Interviewer: The starting design is an 81-residue minibinder against a putative pterin-4-alpha-carbinolamine dehydratase from Gemmatimonadota.

Target: MSEQLPDLDIQRALGKLPGWARRGNALVKTYKFRTFRAGIDFVDRAAAVADRMEHHPDIDIRYTKITCTLSTHDAGGITQKDLTLAGELDGLAGEQLA

Starting binder: QSPLEYLDRFFEQFEEPDEDDVFNAMSYLIYLVEEDLPADQAEKAIEKLQEARETVDLDNPEEFEKVLEYLKEIFEEIKSQ

Backbone model:
């Protein structure tokens, strides 16, 4: 059962997730890739991770900029699944960032 | 963006930070405090940050400004380490 995290838990985690920020009930980050293809490859791999975790980000694709928004809708806010997914996405993006 | 880079921008460029901006700045300060200060000092700084957030009416401009000044004091202390 996923529950909203206390603010301090979120804050401690965010320090280790550069570029991720809280916005309302969600975590948001925009990745800038070197090429359009690199961004699409990232999205494809993110989908696989999201399916495995049964937890999916909102993804907005603007050429080489990919914005991911993470929240746990039925918990009404940010949960550990959101933080875990944020870390996974950072790992996938890795070397291909501009 | 690194926590340090975000905080530099937060204090130099944000003209009217909202509650989320402050939340995020505090997040990066907490990280830096735990990384750069001795444990007892870090614990004390985090307690004060939490107290400031819990007791201040962020919709009150004077109290909001006091929170921002306190965040800056902690940030400057970290940079002087």
């Amino acid at each position: 059962m996923s529950e909203q995290l206390p603010d301090l838990d979120i804050q401690r985690a965010l320090g280790k997730l550069p570029g991720w920020a809280r916005r309302g009930n969600a975590l948001v980050k925009t990745y800038k890739f070197r090429t359009f293809r690199a961004g699409i490859d990232f999205v494809d791999r993110a989908a696989a991770v999201a399916d495995r975790m049964e937890h999916h980000p909102d993804i907005d694709i603007r050429y080489t900029k990919i914005t991911c928004t993470l929240s746990t809708h039925d918990a009404g806010g940010i949960t550990q699944k959101d933080l875990t997914l944020a870390g996974e996405l950072d790992g996938l993006a890795g070397e291909q960032l501009a | 963006q690194s926590p340090l880079e975000y905080l530099d921008r937060f204090f130099e460029q944000f003209e009217e930070p909202d509650e989320d901006d402050v939340f995020n700045a505090m997040s990066y300060l907490i990280y830096l405090v735990e990384e750069d200060l001795p444990a007892d000092q870090a614990e004390k700084a985090i307690e004060k940050l939490q107290e400031a957030r819990e007791t201040v009416d962020l919709d009150n401009p004077e109290e909001f400004e006091k929170v921002l000044e306190y965040l800056k004091e902690i940030f400057e202390e970290i940079k002087s380490q």

How does it sit?

Designer: The structures and effects on binding all come from computation, with nothing measured. The binder's second helix lies across a target helix and strand. Its Phe23 nestles among target Asp7, Ile10, Gln11, Leu14 and Arg22. Binder Asp20 forms a salt bridge with target Arg22, whose backbone hydrogen-bonds to binder Asn24. Farther along, binder Tyr28 and Tyr31 cover target Gly15, and binder Glu34 pairs with target Arg12. The binder's third helix meets target Asp7 and Leu8.

Interviewer: What do the binder replacements S27A+Q50M+E54H do?

Designer: Predicted affinity rises, and this variant becomes the current lead. Binder Ala27 keeps serine's contacts with target Gln11 and Leu14, while binder Met50 succeeds glutamine against target Leu8. Less polar side chains plausibly suit those leucines, though no replacement is isolated. Binder position 54 still has no steady contact, and binder Arg53 loses both its bridge to target Asp7 and its close approach to the like-charged Arg22.

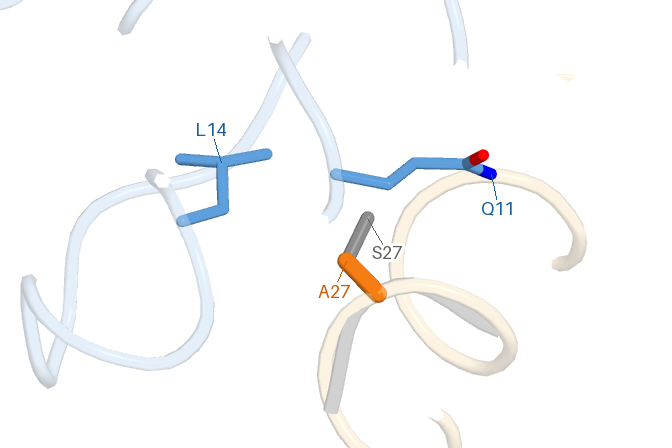
S27A beside target Gln11 and Leu14, with the old side chain gray, the new one orange and target residues blue. The close-ups each come from a single predicted structure, whose polar contacts are dashed; only those that persist from model to model count as bonds in the text.

Interviewer: What about N24D+M50H?

Designer: The pair is predicted to be very damaging, and no reliable pose emerges. In the current lead, binder Asn24 hydrogen-bonds to the backbone of target Arg22, and binder Met50 touches target Leu8. Aspartate lacks asparagine's hydrogen-bond donor and histidine is more polar than methionine, so either could be responsible.

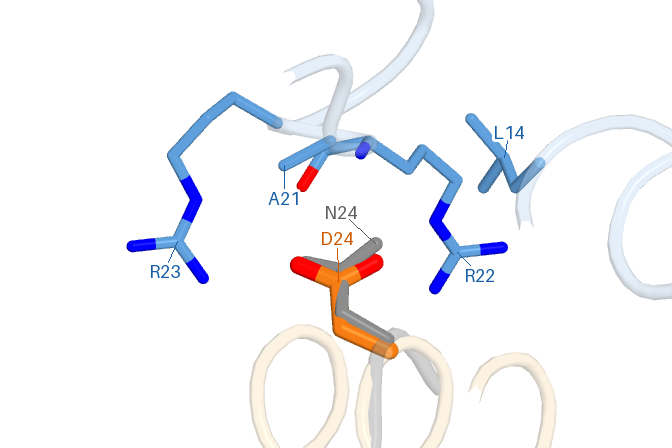
N24D laid onto the earlier pose, with target Leu14, Ala21, Arg22 and Arg23.

Interviewer: And R53Y+E77L?

Designer: This is predicted to be advantageous, and both replacements join the current lead. Neither position had a steady contact, and binder Tyr53 now only grazes target Asp7 and Arg22. The benefit may be indirect: binder Met50 and His54 gain packing and a hydrogen bond, respectively, with target Asp7, and binder Met26 reaches target Gln11. Binder Glu19 gives up a bridge to target Arg22.

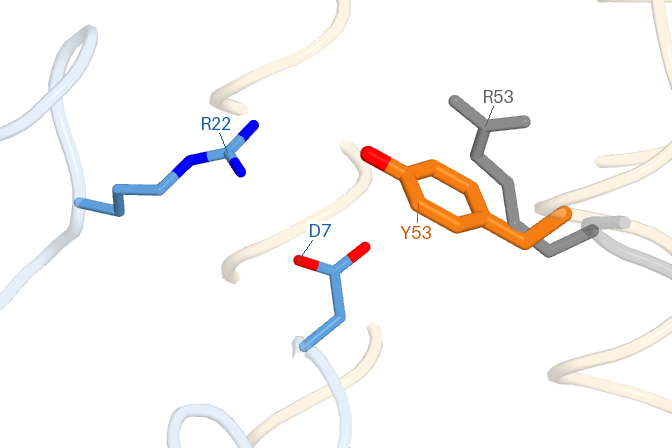
R53Y with target Asp7 and Arg22.

Interviewer: How does D18T+E65K fare?

Designer: Predicted affinity falls sharply. Binder Asp18, in a loop, forms a salt bridge with target Arg23 that neutral threonine cannot, and the newly gained contacts with target Asp7 and Gln11 also disappear. The lost bridge is a likely cause, although the charge reversal at binder position 65, off the interface, may contribute.

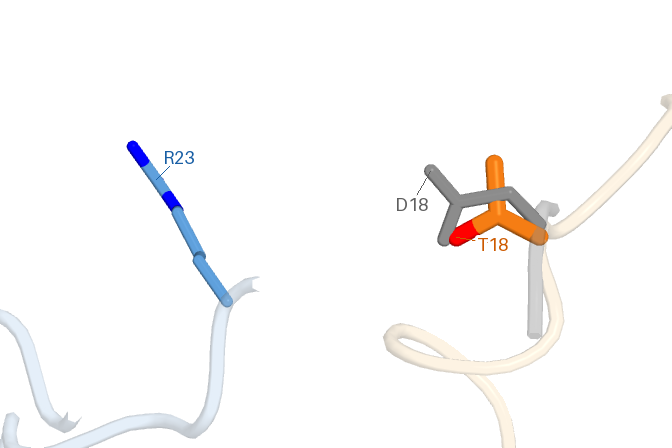
D18T with target Arg23.

Interviewer: What happens with E12R+D59N?

Designer: It is predicted to be harmless but brings no gain, so the current lead stays. These binder positions, in the first helix and a loop, have no lasting target contact before or after.

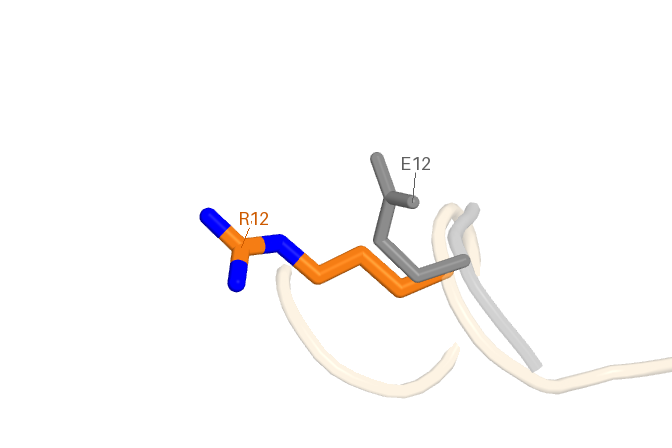
E12R, with no target residue near enough to draw.

Interviewer: And I46S+Y53A?

Designer: The predicted effect is strongly negative. Serine loses binder Ile46's packing against target Leu8, and alanine loses the tyrosine's light touch on target Asp7 and Arg22. Binder Met50 and His54 also let go of target Asp7, suggesting that the smaller side chains leave the third helix poorly seated.

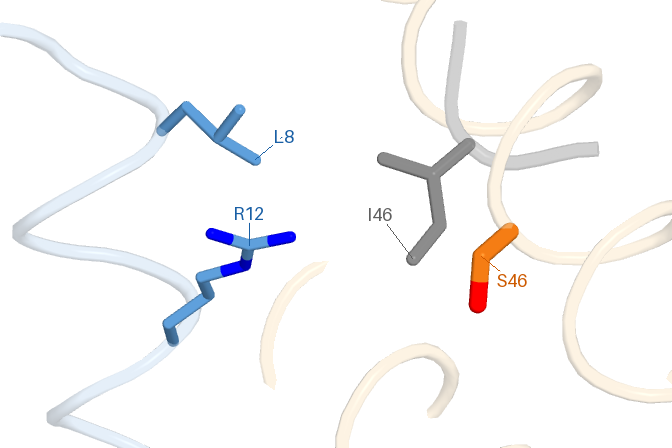
I46S with target Leu8 and Arg12.

Interviewer: What comes of D20E+F23L?

Designer: It is predicted to be very harmful. Binder Asp20 engages target Arg22, Arg23 and the Gly24 backbone, whereas the longer glutamate touches only target Ala21. Leucine retains the backbone hydrogen bond to target Gln11 but, of the ring's packing partners, keeps only Arg22. Binder Asp18 and Asp21 also lose their bridges to target Arg23. Preserving charge and hydrophobicity is apparently not enough.

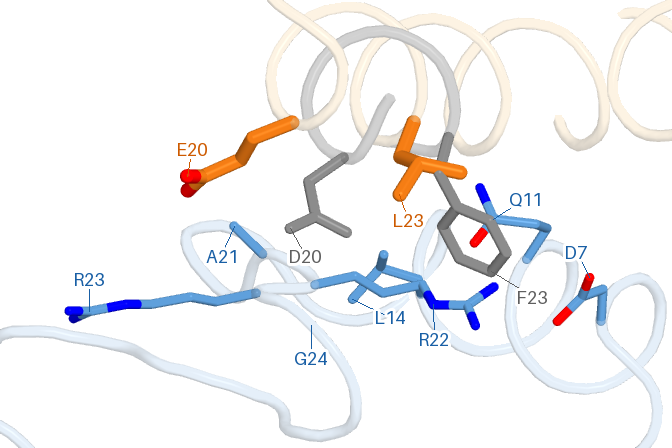
F23L and D20E with target Asp7, Gln11, Leu14 and Ala21 through Gly24.

Interviewer: How about D20E+Y28F+I30M?

Designer: Predicted affinity falls steeply. Binder Glu20 holds the backbone of target Gly24 but misses the Arg22 salt bridge, and the bridges to target Arg23 vanish again. Binder residue 28 shifts from target Gly15 to Gly19 and Ala21, while residue 30 stays against target Gln11. I suspect the disrupted charge pairing.

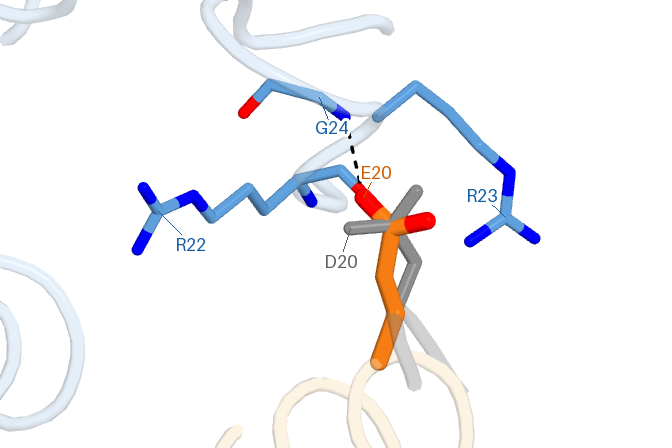
D20E with target Arg22, Arg23 and Gly24.

Interviewer: What does D20F+M26D+Y31F do?

Designer: It is predicted to be highly damaging. Binder Phe20 rests against target Arg22, Arg23 and Gly24 without aspartate's salt bridge or hydrogen bond. Binder Asp26 trades packing for a hydrogen bond with target Gln11, and binder Phe31 keeps target Gly15 but loses Lys16. Several third-helix contacts go too, so the cause may be shared.

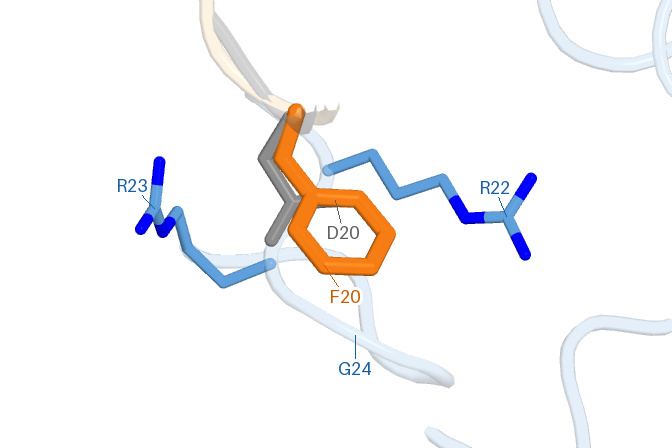
D20F with target Arg22, Arg23 and Gly24.

Interviewer: And D20Y+M26T+Y31T?

Designer: The predicted effect is large and negative. Binder Tyr20 likewise offers packing without aspartate's polar bonds. Binder Thr26 still meets target Gln11, but the short Thr31 reaches only target Gly15, losing Lys16. An aromatic ring seems a poor substitute for a carboxylate beside the target's arginines.

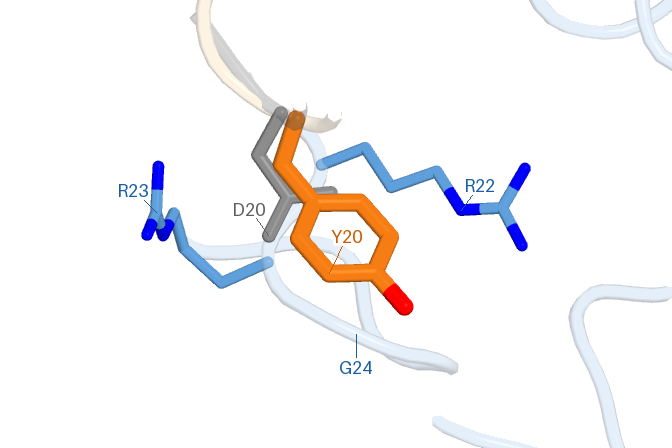
D20Y with target Arg22, Arg23 and Gly24.

Interviewer: What about M50I+Y53E?

Designer: This variant is predicted to be severely harmful. Binder Met50 spans target Asp7, Leu8 and Gln11, while branched isoleucine reaches only Leu8. Binder Glu53 puts a negative charge near target Asp7 in place of a neutral ring, probably repelling it, and binder His54 loses its hydrogen bond there.

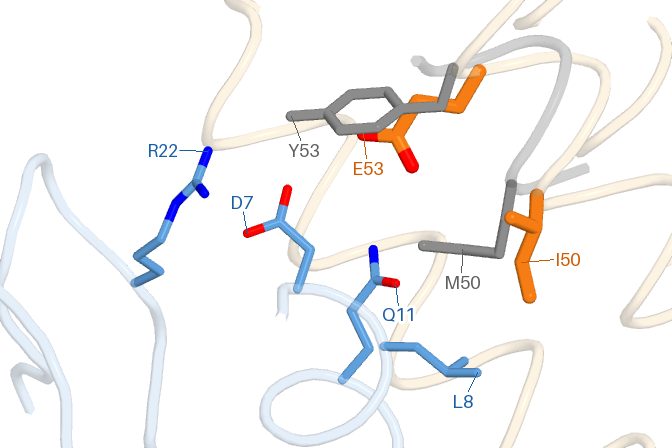
M50I and Y53E with target Asp7, Leu8, Gln11 and Arg22.

Interviewer: How does F23Y+I30T+I46R turn out?

Designer: Predicted affinity falls greatly, and the binder cannot be placed with confidence. The replacements add polarity or charge where binder Phe23 meets target Ile10 and Leu14, binder Ile30 meets target Gln11, and binder Ile46 meets target Leu8. Spoiled packing is plausible, but there are no new contacts to inspect.

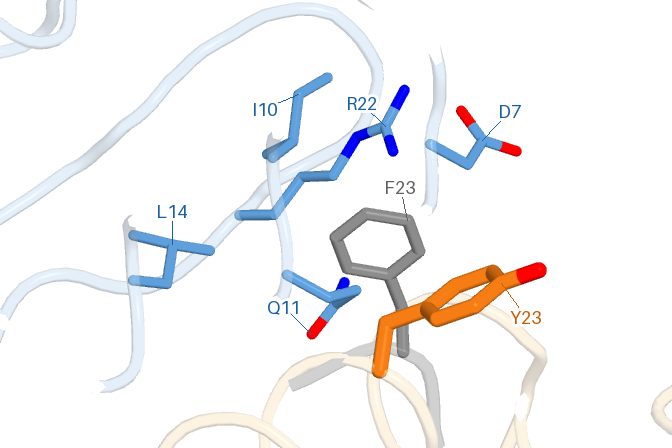
F23Y with target Asp7, Ile10, Gln11, Leu14 and Arg22.

Interviewer: And D20E+F23Y+Y28V?

Designer: The combination is predicted to be very damaging. Binder Tyr23 gains hydrogen bonds to target Asp7 and Arg22 but loses Ile10, and binder Val28 hardly reaches target Gly15, which the tyrosine covered. As in the other variants with binder Glu20, the salt bridges to target Arg22 and Arg23 disappear. The added hydrogen bonds evidently do not compensate.

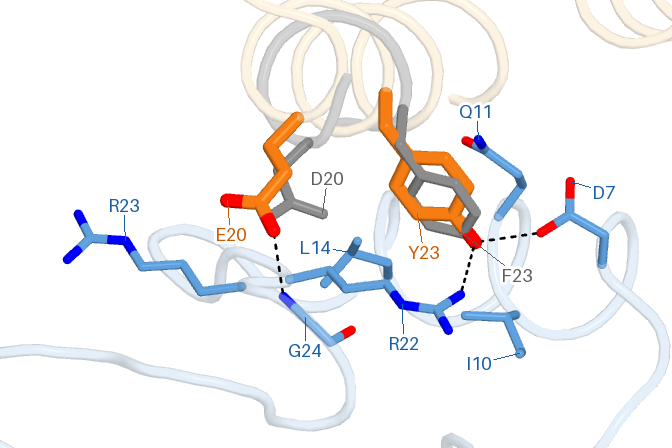
F23Y and D20E with target Asp7, Ile10, Gln11, Leu14 and Arg22 through Gly24.

Interviewer: What follows from E19T+E34N+I46M?

Designer: The predicted effect is strongly negative, with no dependable pose. In the current lead, binder Glu19 brushes target Arg22, binder Glu34 pairs with target Arg12, and binder Ile46 sits against target Leu8. Removing acids facing arginines may be costly, though I cannot separate that from the methionine's effect.

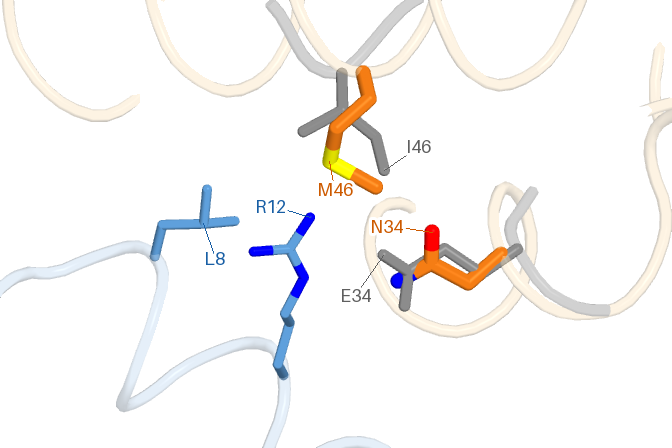
I46M and E34N laid onto the earlier pose, with target Leu8 and Arg12.

Interviewer: How about M50K+V67I?

Designer: There is a large fall in predicted affinity. Binder Lys50 keeps target Leu8 but loses Gln11 and Asp7, forming no salt bridge despite its charge. Binder Tyr53 settles against target Asp7, but binder Ile30, Ile46 and His54 lose contacts. Binder position 67 stays off the interface, making lysine the likelier cause.

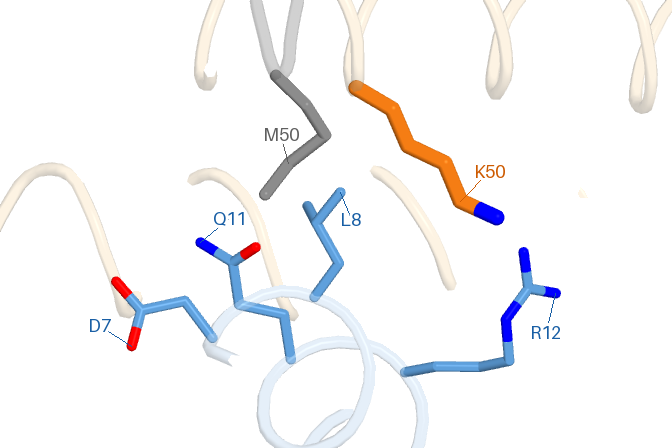
M50K with target Asp7, Leu8, Gln11 and Arg12.

Interviewer: And F23D+Y31M?

Designer: It is predicted to be very harmful, leaving no trustworthy pose. Aspartate puts a small, charged group where binder Phe23 meets target Ile10 and Leu14, probably a poor match. The binder also loses the ring covering target Gly15 and Lys16.

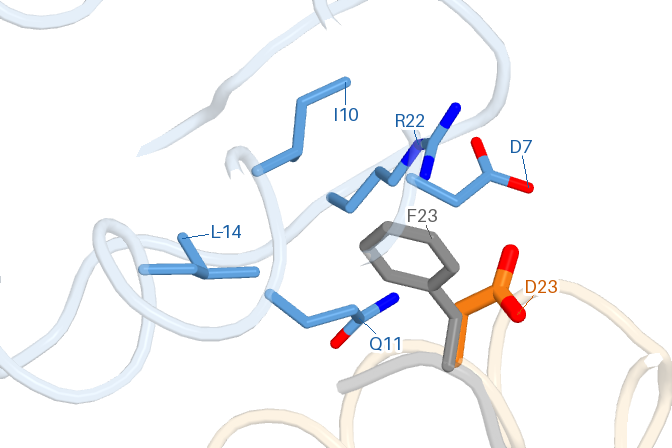
F23D with target Asp7, Ile10, Gln11, Leu14 and Arg22.

Interviewer: What does Y28F+I46V do?

Designer: The pair is predicted to be tolerated, about level with the current lead, and is not carried forward. Binder Phe28 still covers target Gly15, and binder Val46 still meets target Leu8. The tyrosine's hydroxyl and isoleucine's extra carbon seem dispensable, as does binder Met26's contact with target Gln11, which lapses here.

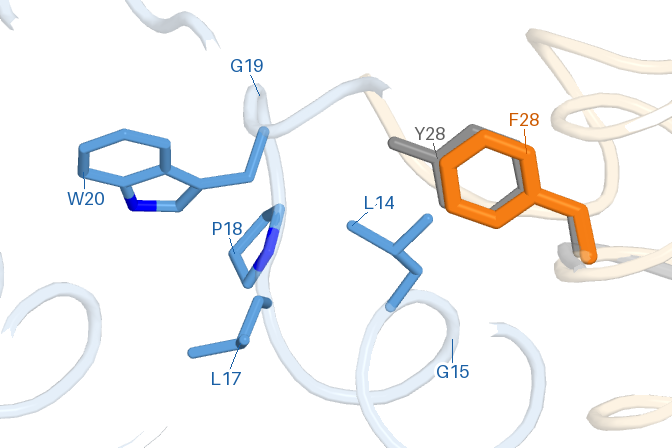
Y28F with target Leu14, Gly15 and Leu17 through Trp20.

Interviewer: What about F14Y+H54K+I78V?

Designer: Predicted affinity falls a long way. Binder His54 hydrogen-bonds to target Asp7, whereas lysine finds no steady partner. Binder Ile46 also loses target Leu8, and binder Met50 loses target Asp7. Binder positions 14 and 78 remain off the interface, which points toward H54K without proving it.

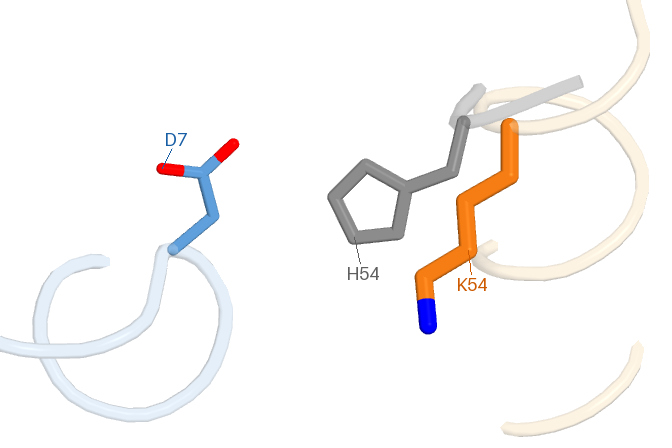
H54K with target Asp7.

Interviewer: And M50L+Y53T?

Designer: This is predicted to be harmful, though less severely. Binder Leu50 keeps target Leu8 but lacks methionine's reach to Asp7 and Gln11. Binder Thr53 loses the tyrosine's glancing contacts, and binder His54 and Met26 disengage. Hydrophobicity at position 50 may not suffice without length or the neighboring ring.

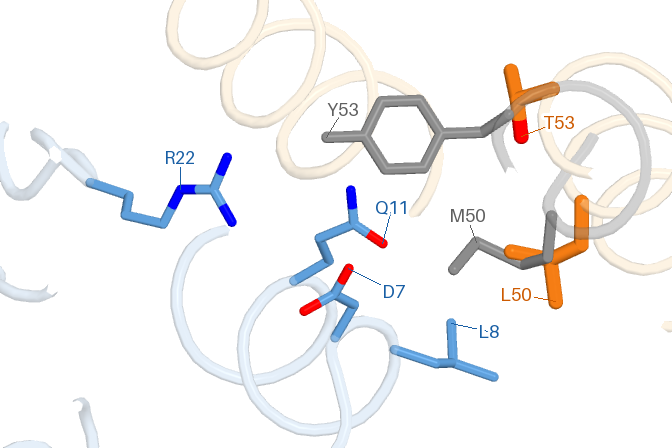
M50L and Y53T with target Asp7, Leu8, Gln11 and Arg22.

Interviewer: Which design is best overall?

Designer: The one carrying S27A+Q50M+R53Y+E54H+E77L, which has higher predicted affinity than the start and a confidently modelled interface.

Its sequence: QSPLEYLDRFFEQFEEPDEDDVFNAMAYLIYLVEEDLPADQAEKAIEKLMEAYHTVDLDNPEEFEKVLEYLKEIFELIKSQ

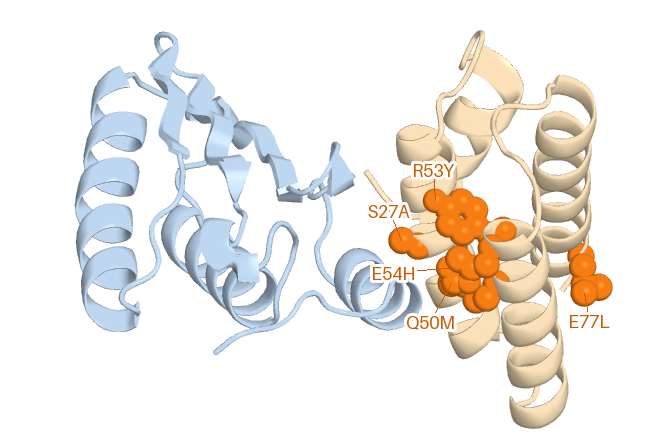
The whole final complex, with the target pale blue, the binder pale orange and side chains that differ from the start as orange spheres.

Interviewer: What does this target want from a binder?

Designer: The replacements come in groups, so preferences at single positions are inferences. The predictions favor acidic binder residues facing the target's arginines: Asp18 and Asp21 at target Arg23, Asp20 at target Arg22, and Glu34 at target Arg12. In the middle, they favor binder Phe23 against target Ile10 and Leu14, a small Ala27 nearby, and Asn24 bonding to the target strand's backbone. Binder Ile30 supplies packing against target Gln11, and aromatic rings at binder positions 28 and 31 suit target Gly15, which has no side chain to obstruct them.

On the binder's third helix, they favor isoleucine or valine at 46 against target Leu8, and a long, uncharged Met50 with Tyr53 and His54 around target Asp7. They argue against lengthening or neutralizing binder Asp20, shrinking Phe23 or making it polar, putting polar or charged groups against target Leu8, and placing an acid beside target Asp7.